Engineer: This site on the DUF3225 domain-containing protein puts several arginines beside an exposed phenylalanine and a glycine-rich loop. How does a nanobody accommodate charge, a nonpolar ring and bare backbone so close together?

The target is: MEEFDRASVEAEIRAEFEAYEAALGANDVERLTGFFWEDPRAARLSPGGGLYGHDQIAGFRKARDVSDIARELSEVRITAFSADFGTATCEYRRLGSGRRGAQSQVWMRRPEGWRIVSAHVSLDA

The starting nanobody, numbered sequentially rather than by an antibody scheme, is: QLQLVESGGGLVQAGGSMRLSCAASRNLGNYISGWHRQAPGKQRELVAKILAIIINYADSVKGRFTISRDNTKNTVYLQMNSLKVEDTAVYYCAAQEFDDGDEYWGQGTQVTVSS

Predicted complex (target, then binder):
């Protein structure tokens, strides 16, 4: 078992997660895209399909209809598995429509900073 | 919920061109949208789909058909050039909401290519 300061790593990931959520609320497309790992292996999945690589994720963000993007989070859980790797998961409710959803994100510490390497987002009807 | 209405179909001679339009009742930015077709006695097949910069075509139409989207008009287009008799089919507009996976379909428009 590798020793690391779990609380410190989880605090770092939580700060990144909160910055991501703030950027989402502001529809800061460039900032949102910048949280994702710039590598073809990065993925953002949903029930309607997947976005693979930084360019597809950026394109989706730019074209997205954000009329109902604001959301309230619940069950936020940050879990560190190593000094360089952890997850952020939550449930959410869209404020405009009341639609509920869930999100998971895999965060990895890269030389350039913390990056989302994989994400899944779902939204109920 | 989401309504899709196709237009632009009809009769055209082989080698000709035709443009199909699909008007949506709301913004399509959260949807994968596109066109499918079904020839008599055959299964429905994907023709083209678009989500932001992501565009996919069936091999049988590459280089001849072009899909595009006008977000200000909530409309998806299919420009069909160099039409062949085998392109004869009912063409359906379809959209799938990305985050929940729900699918929506238009009623279809007939395209007939005569030799």
């Amino acid at each position: 078992m590798e020793e690391f300061d779990r609380a410190s790593v989880e605090a770092e990931i939580r700060a990144e997660f909160e910055a991501y959520e703030a950027a989402l609320g502001a529809n800061d497309v460039e900032r949102l895209t910048g949280f994702f790992w710039e590598d073809p292996r990065a993925a953002r999945l949903s029930p309607g399909g997947g976005l693979y690589g930084h360019d597809q994720i950026a394109g989706f963000r730019k074209a997205r209809d954000v009329s109902d993007i604001a959301r309230e989070l619940s069950e936020v859980r940050i879990t560190a598995f190593s000094a360089d790797f952890g997850t952020a998961t939550c449930e959410y409710r869209r404020l405009g429509s009341g639609r509920r959803g869930a999100q998971s994100q895999v965060w990895m510490r890269r030389p350039e900073g913390w990056r989302i390497v994989s994400a899944h987002v779902s939204l109920d009807a | 919920q989401l309504q899709l209405v196709e237009s632009g179909g009809g009769l055209v001679q082989a080698g000709g061109s035709m443009r199909l339009s699909c008007a949506a009742s709301r913004n399509l930015g959260n949807y994968i949208s596109g066109w499918h077709r079904q020839a008599p006695g055959k299964q429905r097949e994907l023709v083209a789909k678009i989500l932001a910069i992501i565009i996919n075509y069936a091999d049988s139409v590459k280089g001849r058909f072009t899909i595009s989207r006008d977000n200000t008009k909530n409309t998806v287009y299919l420009q069909m050039n160099s039409l062949k008799v085998e392109d004869t089919a009912v063409y359906y507009c379809a959209a799938q909401e990305f985050d929940d996976g729900d699918e929506y379909w238009g009623q279809g428009t007939q395209v007939t290519v005569s030799s």

Analyst: Every structure and binding outcome here is a computer prediction, not a measurement. The binder's CDR3 lies along that loop and reaches the arginines, CDR2 rests against a helix, and CDR1 meets target D65.

Engineer: What does D99L+D102M do in CDR3?

Analyst: Predicted binding is far weaker. Binder D99 forms salt bridges with target R44, R64 and R94, whereas D102 only grazes target A125. The mutant has no reliable pose, plausibly because leucine cannot balance those charges.

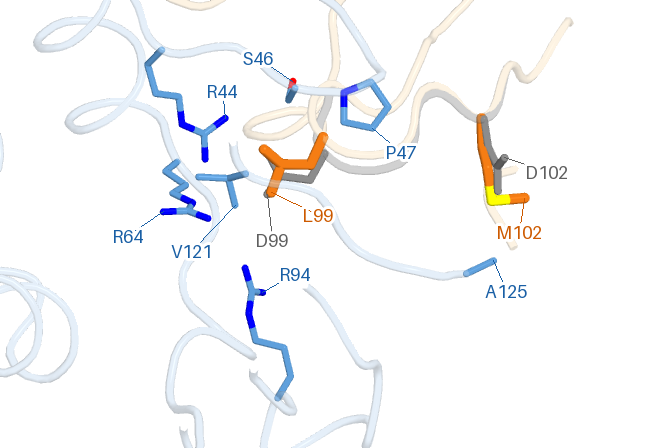
D99L+D102M overlaid on the earlier pose near target R44, R64 and R94, with old side chains gray, new ones orange and target residues blue. Each close-up shows one of several predicted models, with close polar atoms joined by dashes; the text goes by what most predictions agree on, which may be fewer bonds.

Engineer: And G29L+F98W?

Analyst: Predicted affinity is much lower. Binder F98 fits against target S46, G48 through L51, and F60, while G29 in CDR1 skims the helix end. Either larger residue might crowd the site, but the mutant's placement is uncertain.

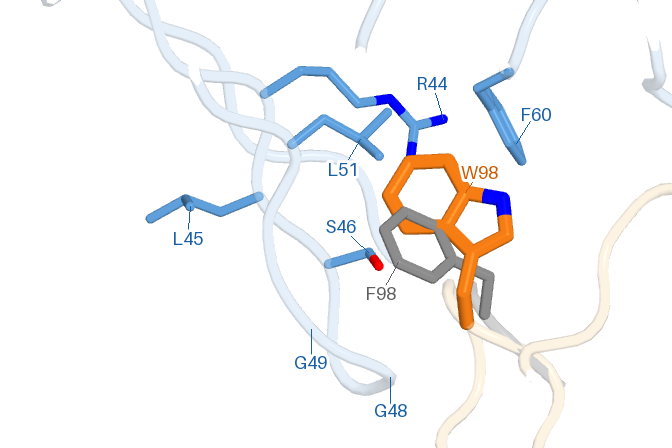
F98W overlaid on the earlier pose near target G48, L51 and F60.

Engineer: What about Q96I+F98L?

Analyst: Predicted binding is far stronger, making this the running best. Binder I96 contacts target G48, as glutamine does. L98 keeps the backbone hydrogen bonds to target S46 and G48 and still meets G49, L51 and F60, although binder L51 loosens from that ring. Leucine may fit more easily, or isoleucine may suit the loop better.

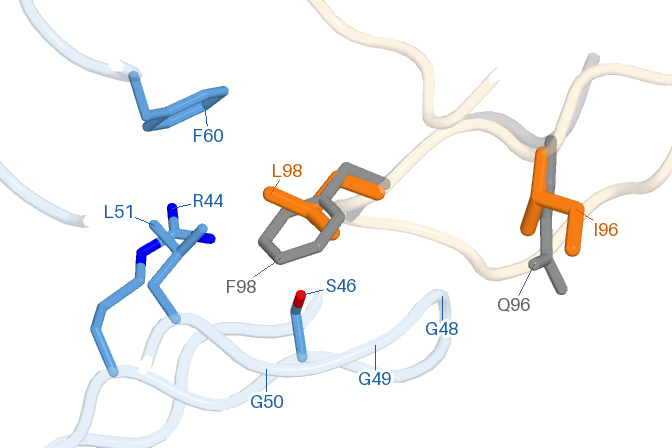
Q96I+F98L beside target S46, G48 and F60.

Engineer: How does I53R+G101K fare on that background?

Analyst: It is predicted to bind much more weakly. Binder I53 in CDR2 rests on target D55, and G101 brushes target P47 and G48. No dependable pose emerges; extra positive charge may be unwelcome at an arginine-rich site.

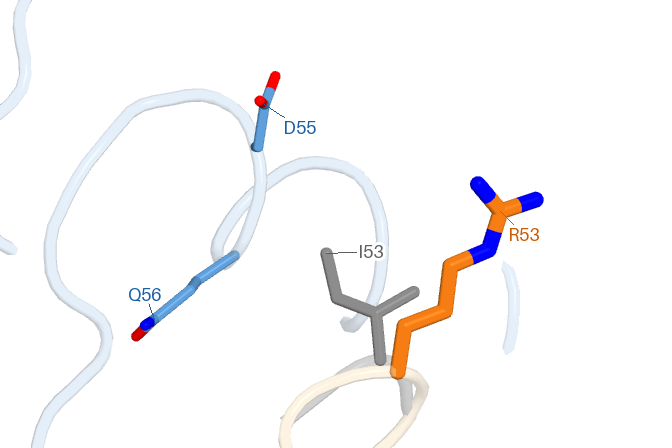
I53R overlaid on the earlier pose near target D55 and Q56.

Engineer: And two tryptophans, L98W+D100W?

Analyst: Predicted affinity falls steeply. Binder L98 sits against the glycine-rich loop, and D100 pairs with target R99. The mutant cannot be placed reliably, so crowding by the large rings is only an inference.

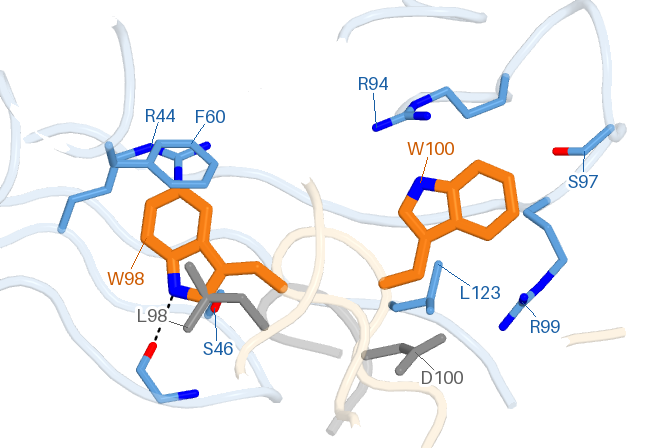
L98W+D100W with target F60, R99 and L123.

Engineer: What happens with N56E+D102Q?

Analyst: Predicted affinity is higher, and both substitutions carry forward. Binder Q102 settles against target A125, which aspartate only grazes. Position 56 in CDR2 has no lasting contact either way, so any help from glutamate might be longer-range attraction.

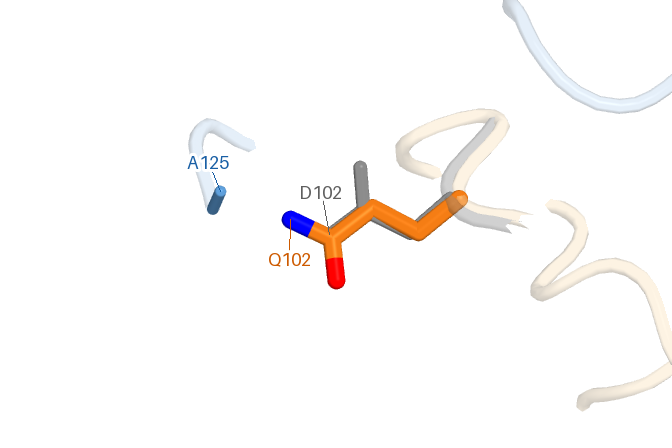
D102Q beside target A125.

Engineer: What about L51I+I54V in CDR2?

Analyst: Predicted binding is weaker. Binder V54 retains the contact with target Q56, I51 remains peripheral, and A52 shifts from target G59 to Q56 and F60. These small rearrangements do not clearly explain the loss.

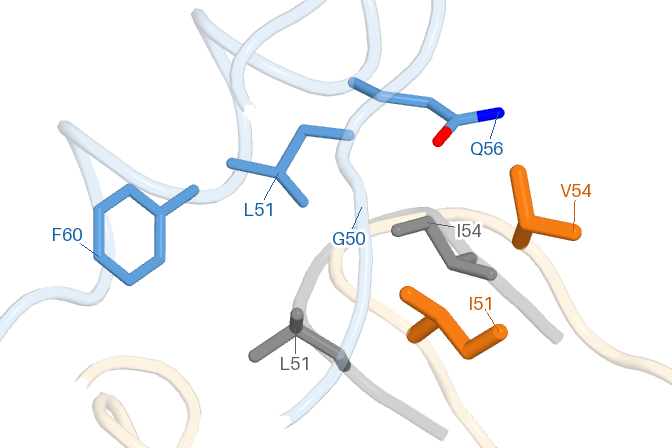
L51I+I54V near target L51, Q56 and F60.

Engineer: And L98I+D99Y?

Analyst: The mutant has far lower predicted affinity. Binder Y99 contacts target F60, V121 and L123 and hydrogen-bonds to R64, but aspartate's salt bridges disappear. I98 also loses the bond to target S46. Added packing apparently cannot replace these polar interactions.

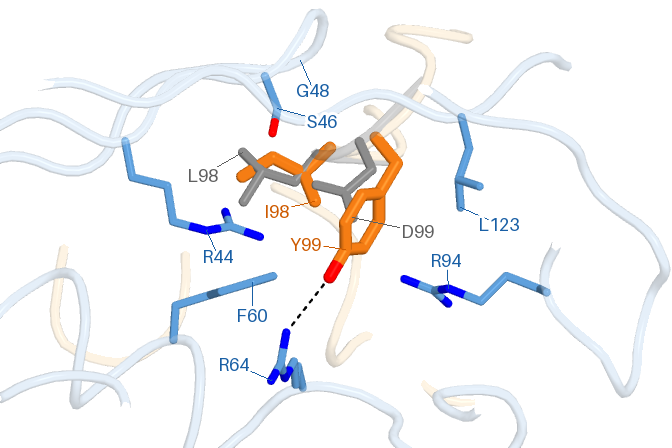
L98I+D99Y among target R44, S46, F60 and R64.

Engineer: How does N27K+G29Q+D100S compare?

Analyst: Predicted binding strengthens, giving a new running best. Binder Q29 gains contact with target A63, while K27 withdraws from target D65. S100 stays against target L123 without the salt bridge to R99, and binder A52 and I53 lose helix contacts. The glutamine may compensate, but the contacts leave the gain largely unexplained.

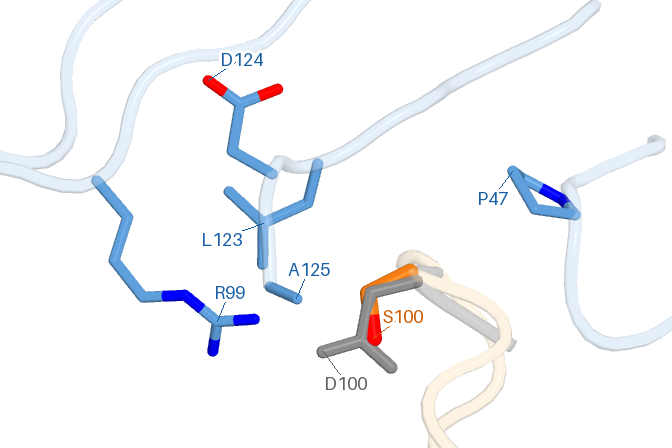
D100S near target R99 and L123.

Engineer: What does N30Q+I32V+L98T give?

Analyst: Much weaker predicted binding. Binder Q30 loses asparagine's hydrogen bond to the backbone of target D65, perhaps because it is too long. T98 keeps its backbone bonds but loses leucine's nonpolar contacts, and position 32 stays marginal.

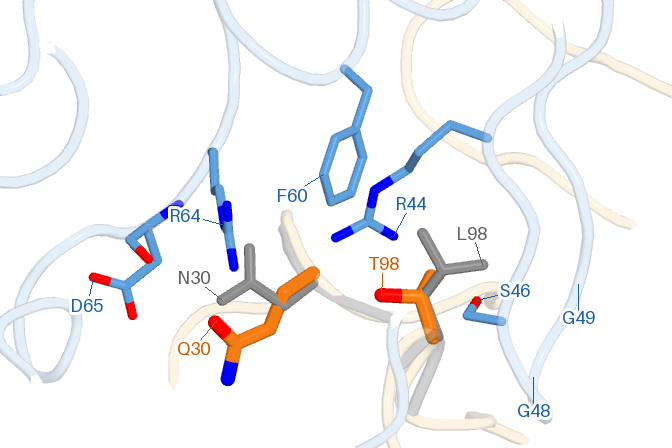
N30Q+L98T with target S46, F60 and D65.

Engineer: And L51I+G101L?

Analyst: Predicted affinity drops sharply, with no trustworthy pose. In the running best, binder L51 leans on target F60 and G101 lies close to target P47 and G48. There may be little room for a side chain at 101.

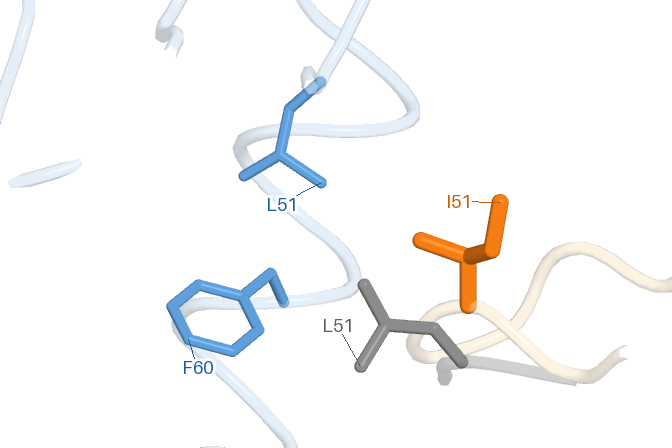
Binder L51I overlaid on the earlier pose near target L51 and F60.

Engineer: What about N30S+Q102D?

Analyst: Binding is predicted to be far weaker. Binder S30 touches target R64 but lacks the bond to D65, and binder L51 leaves target F60. D102 gains a salt bridge to target R99, which evidently does not make up the difference.

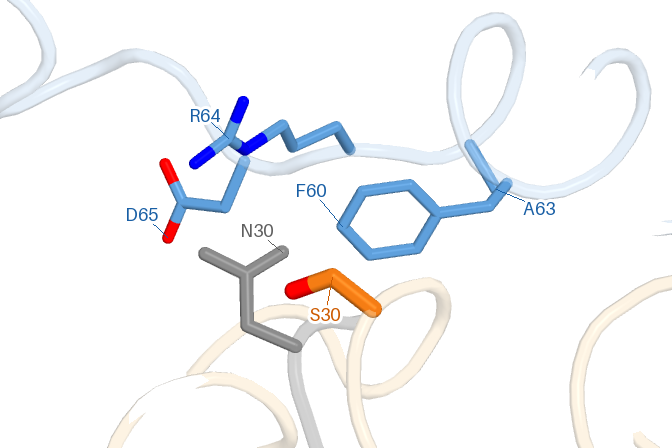
N30S beside target R64 and D65.

Engineer: And two acidic residues, N30E+G101D?

Analyst: Predicted affinity is far lower, and the pose is unresolved. The mutant replaces both the amide that bonds to target D65 and the glycine beside target P47. Glutamate cannot donate that hydrogen bond and may also repel D65.

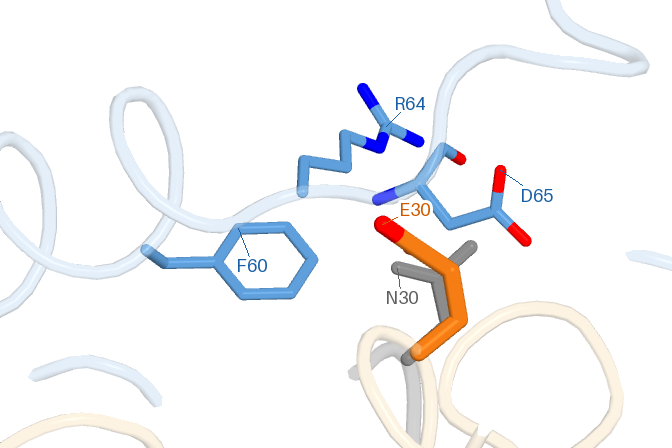
N30E overlaid on the earlier pose near target R64 and D65.

Engineer: How does I54N+D99T do?

Analyst: Modelled binding weakens greatly. Binder I54 normally lies against target Q56, and D99 engages three target arginines. The new contacts are uncertain, but threonine's hydroxyl is probably a poor substitute for a carboxylate.

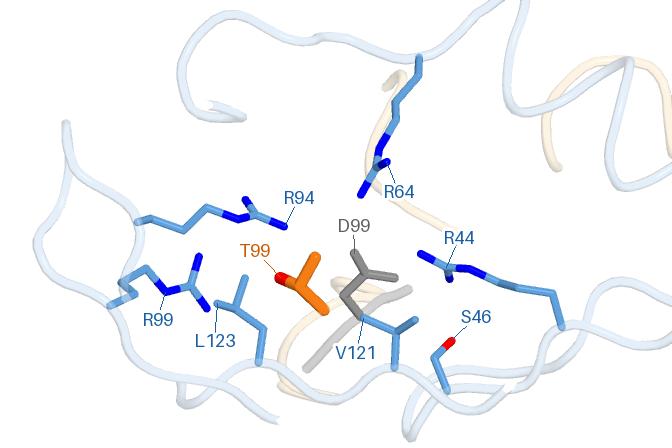
D99T overlaid on the earlier pose among target R44, R64 and R94.

Engineer: What about L51V+L98W+S100Y?

Analyst: Expected affinity is much lower, with no credible placement. Binder L51 and L98 share target F60, while S100 meets target L123. Shortening one side chain while enlarging two may spoil that fit.

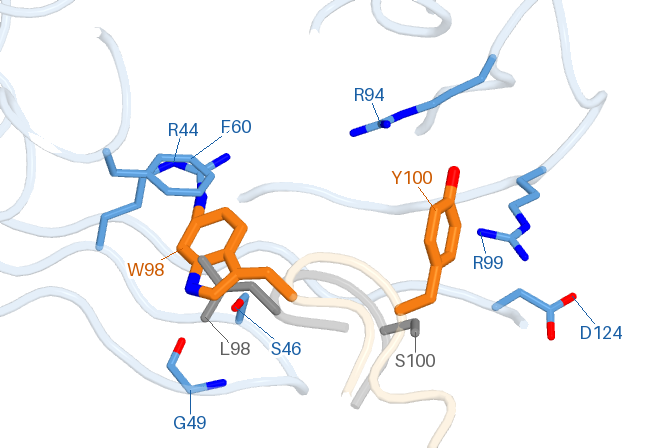
L98W+S100Y with target S46, F60 and R99.

Engineer: And I54P+D99L?

Analyst: Predicted binding is much weaker, and no pose is dependable. Proline could distort CDR2 where it meets target Q56, while leucine removes the charge facing the target's arginines.

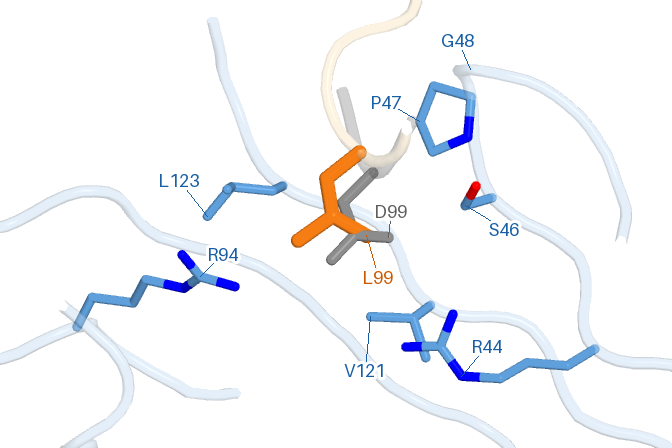
D99L near target R44, R94 and L123.

Engineer: What does I53D+L98G do?

Analyst: It lowers predicted affinity. Binder position 53 stays at the fringe of the helix, and G98 keeps both backbone bonds while losing side-chain packing. The penalty is smaller than for N30Q+I32V+L98T, suggesting that lost packing at 98 is only part of that mutant's problem.

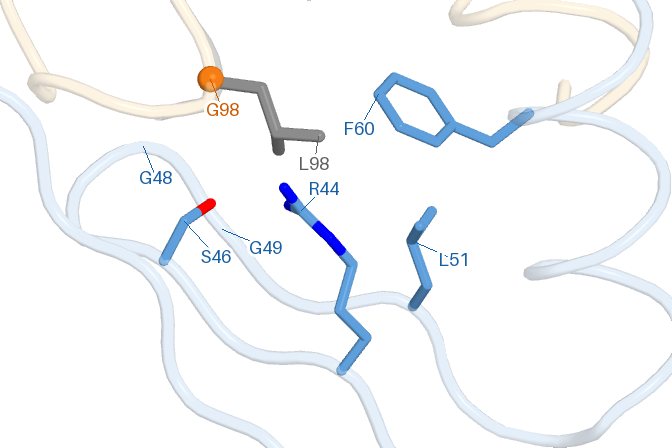
L98G beside target S46, G48 and F60.

Engineer: How about D99Y+S100Y+G101V?

Analyst: Predicted binding is far weaker. These binder positions face the target's arginines, L123 and P47, respectively. Without a reliable pose, lost charge and added bulk both remain plausible causes.

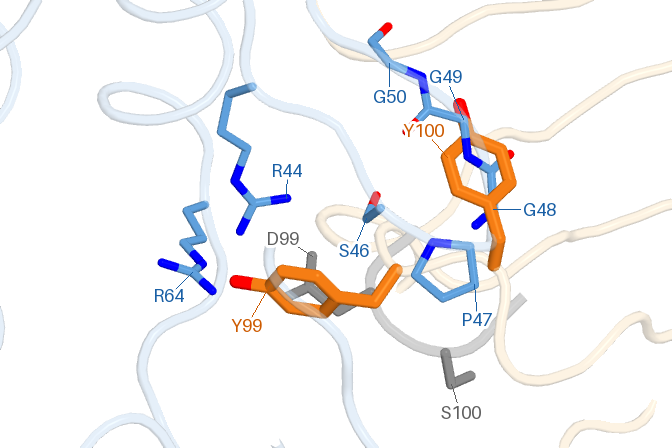
D99Y+S100Y overlaid on the earlier pose near target R44, P47 and R64.

Engineer: And Q29G+L98F?

Analyst: Predicted affinity is lower with these starting residues restored. Binder G29 gives up the packing against target A63, and I96 loses target G48. F98 touches more of the loop and CDR2 regains helix contacts, so more contact need not mean a better fit.

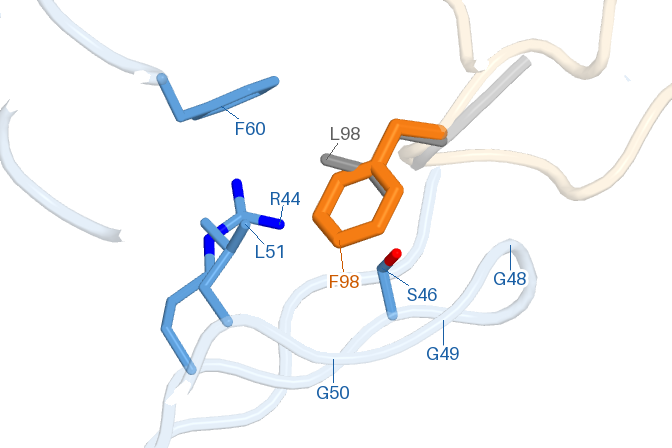
L98F against target G48, G49, L51 and F60.

Engineer: Which design comes out on top?

Analyst: The one carrying N27K+G29Q+N56E+Q96I+F98L+D100S+D102Q, with far stronger predicted binding than the start and a confidently modelled interface.

Its sequence is: QLQLVESGGGLVQAGGSMRLSCAASRKLQNYISGWHRQAPGKQRELVAKILAIIIEYADSVKGRFTISRDNTKNTVYLQMNSLKVEDTAVYYCAAIELDSGQEYWGQGTQVTVSS

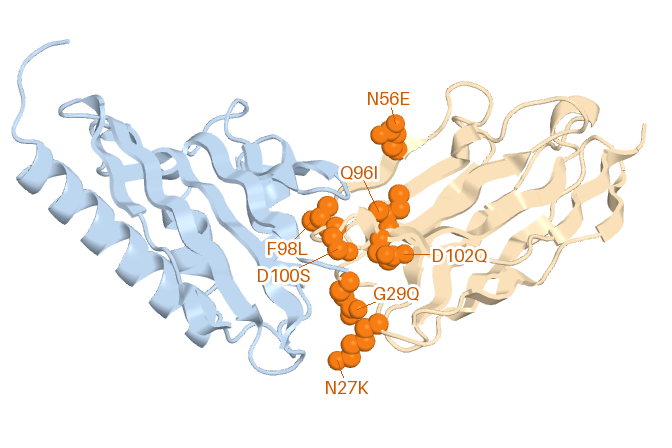
The whole final complex, with the target pale blue, the binder pale orange and side chains differing from the start as orange spheres.

Engineer: So what does this target want from a binder?

Analyst: The substitutions come in groups, so individual preferences are inferences. The predictions favor aspartate at binder 99, facing target R44, R64 and R94, and leucine at 98, whose backbone bonds to target S46 and G48 while its side chain meets F60. They also favor asparagine at binder 30, a short amide that reaches the backbone of target D65.

Around that core, the binder's nonpolar L51, I54 and I96 meet target F60, Q56 and G48. Binder E97 pairs with target R99, though it is never varied, Q29 reaches target A63, and a small serine suffices at 100. The predictions argue against removing the charge at binder 99, replacing N30, putting tryptophan at 98 or large aromatics at 100, and giving G101 a side chain.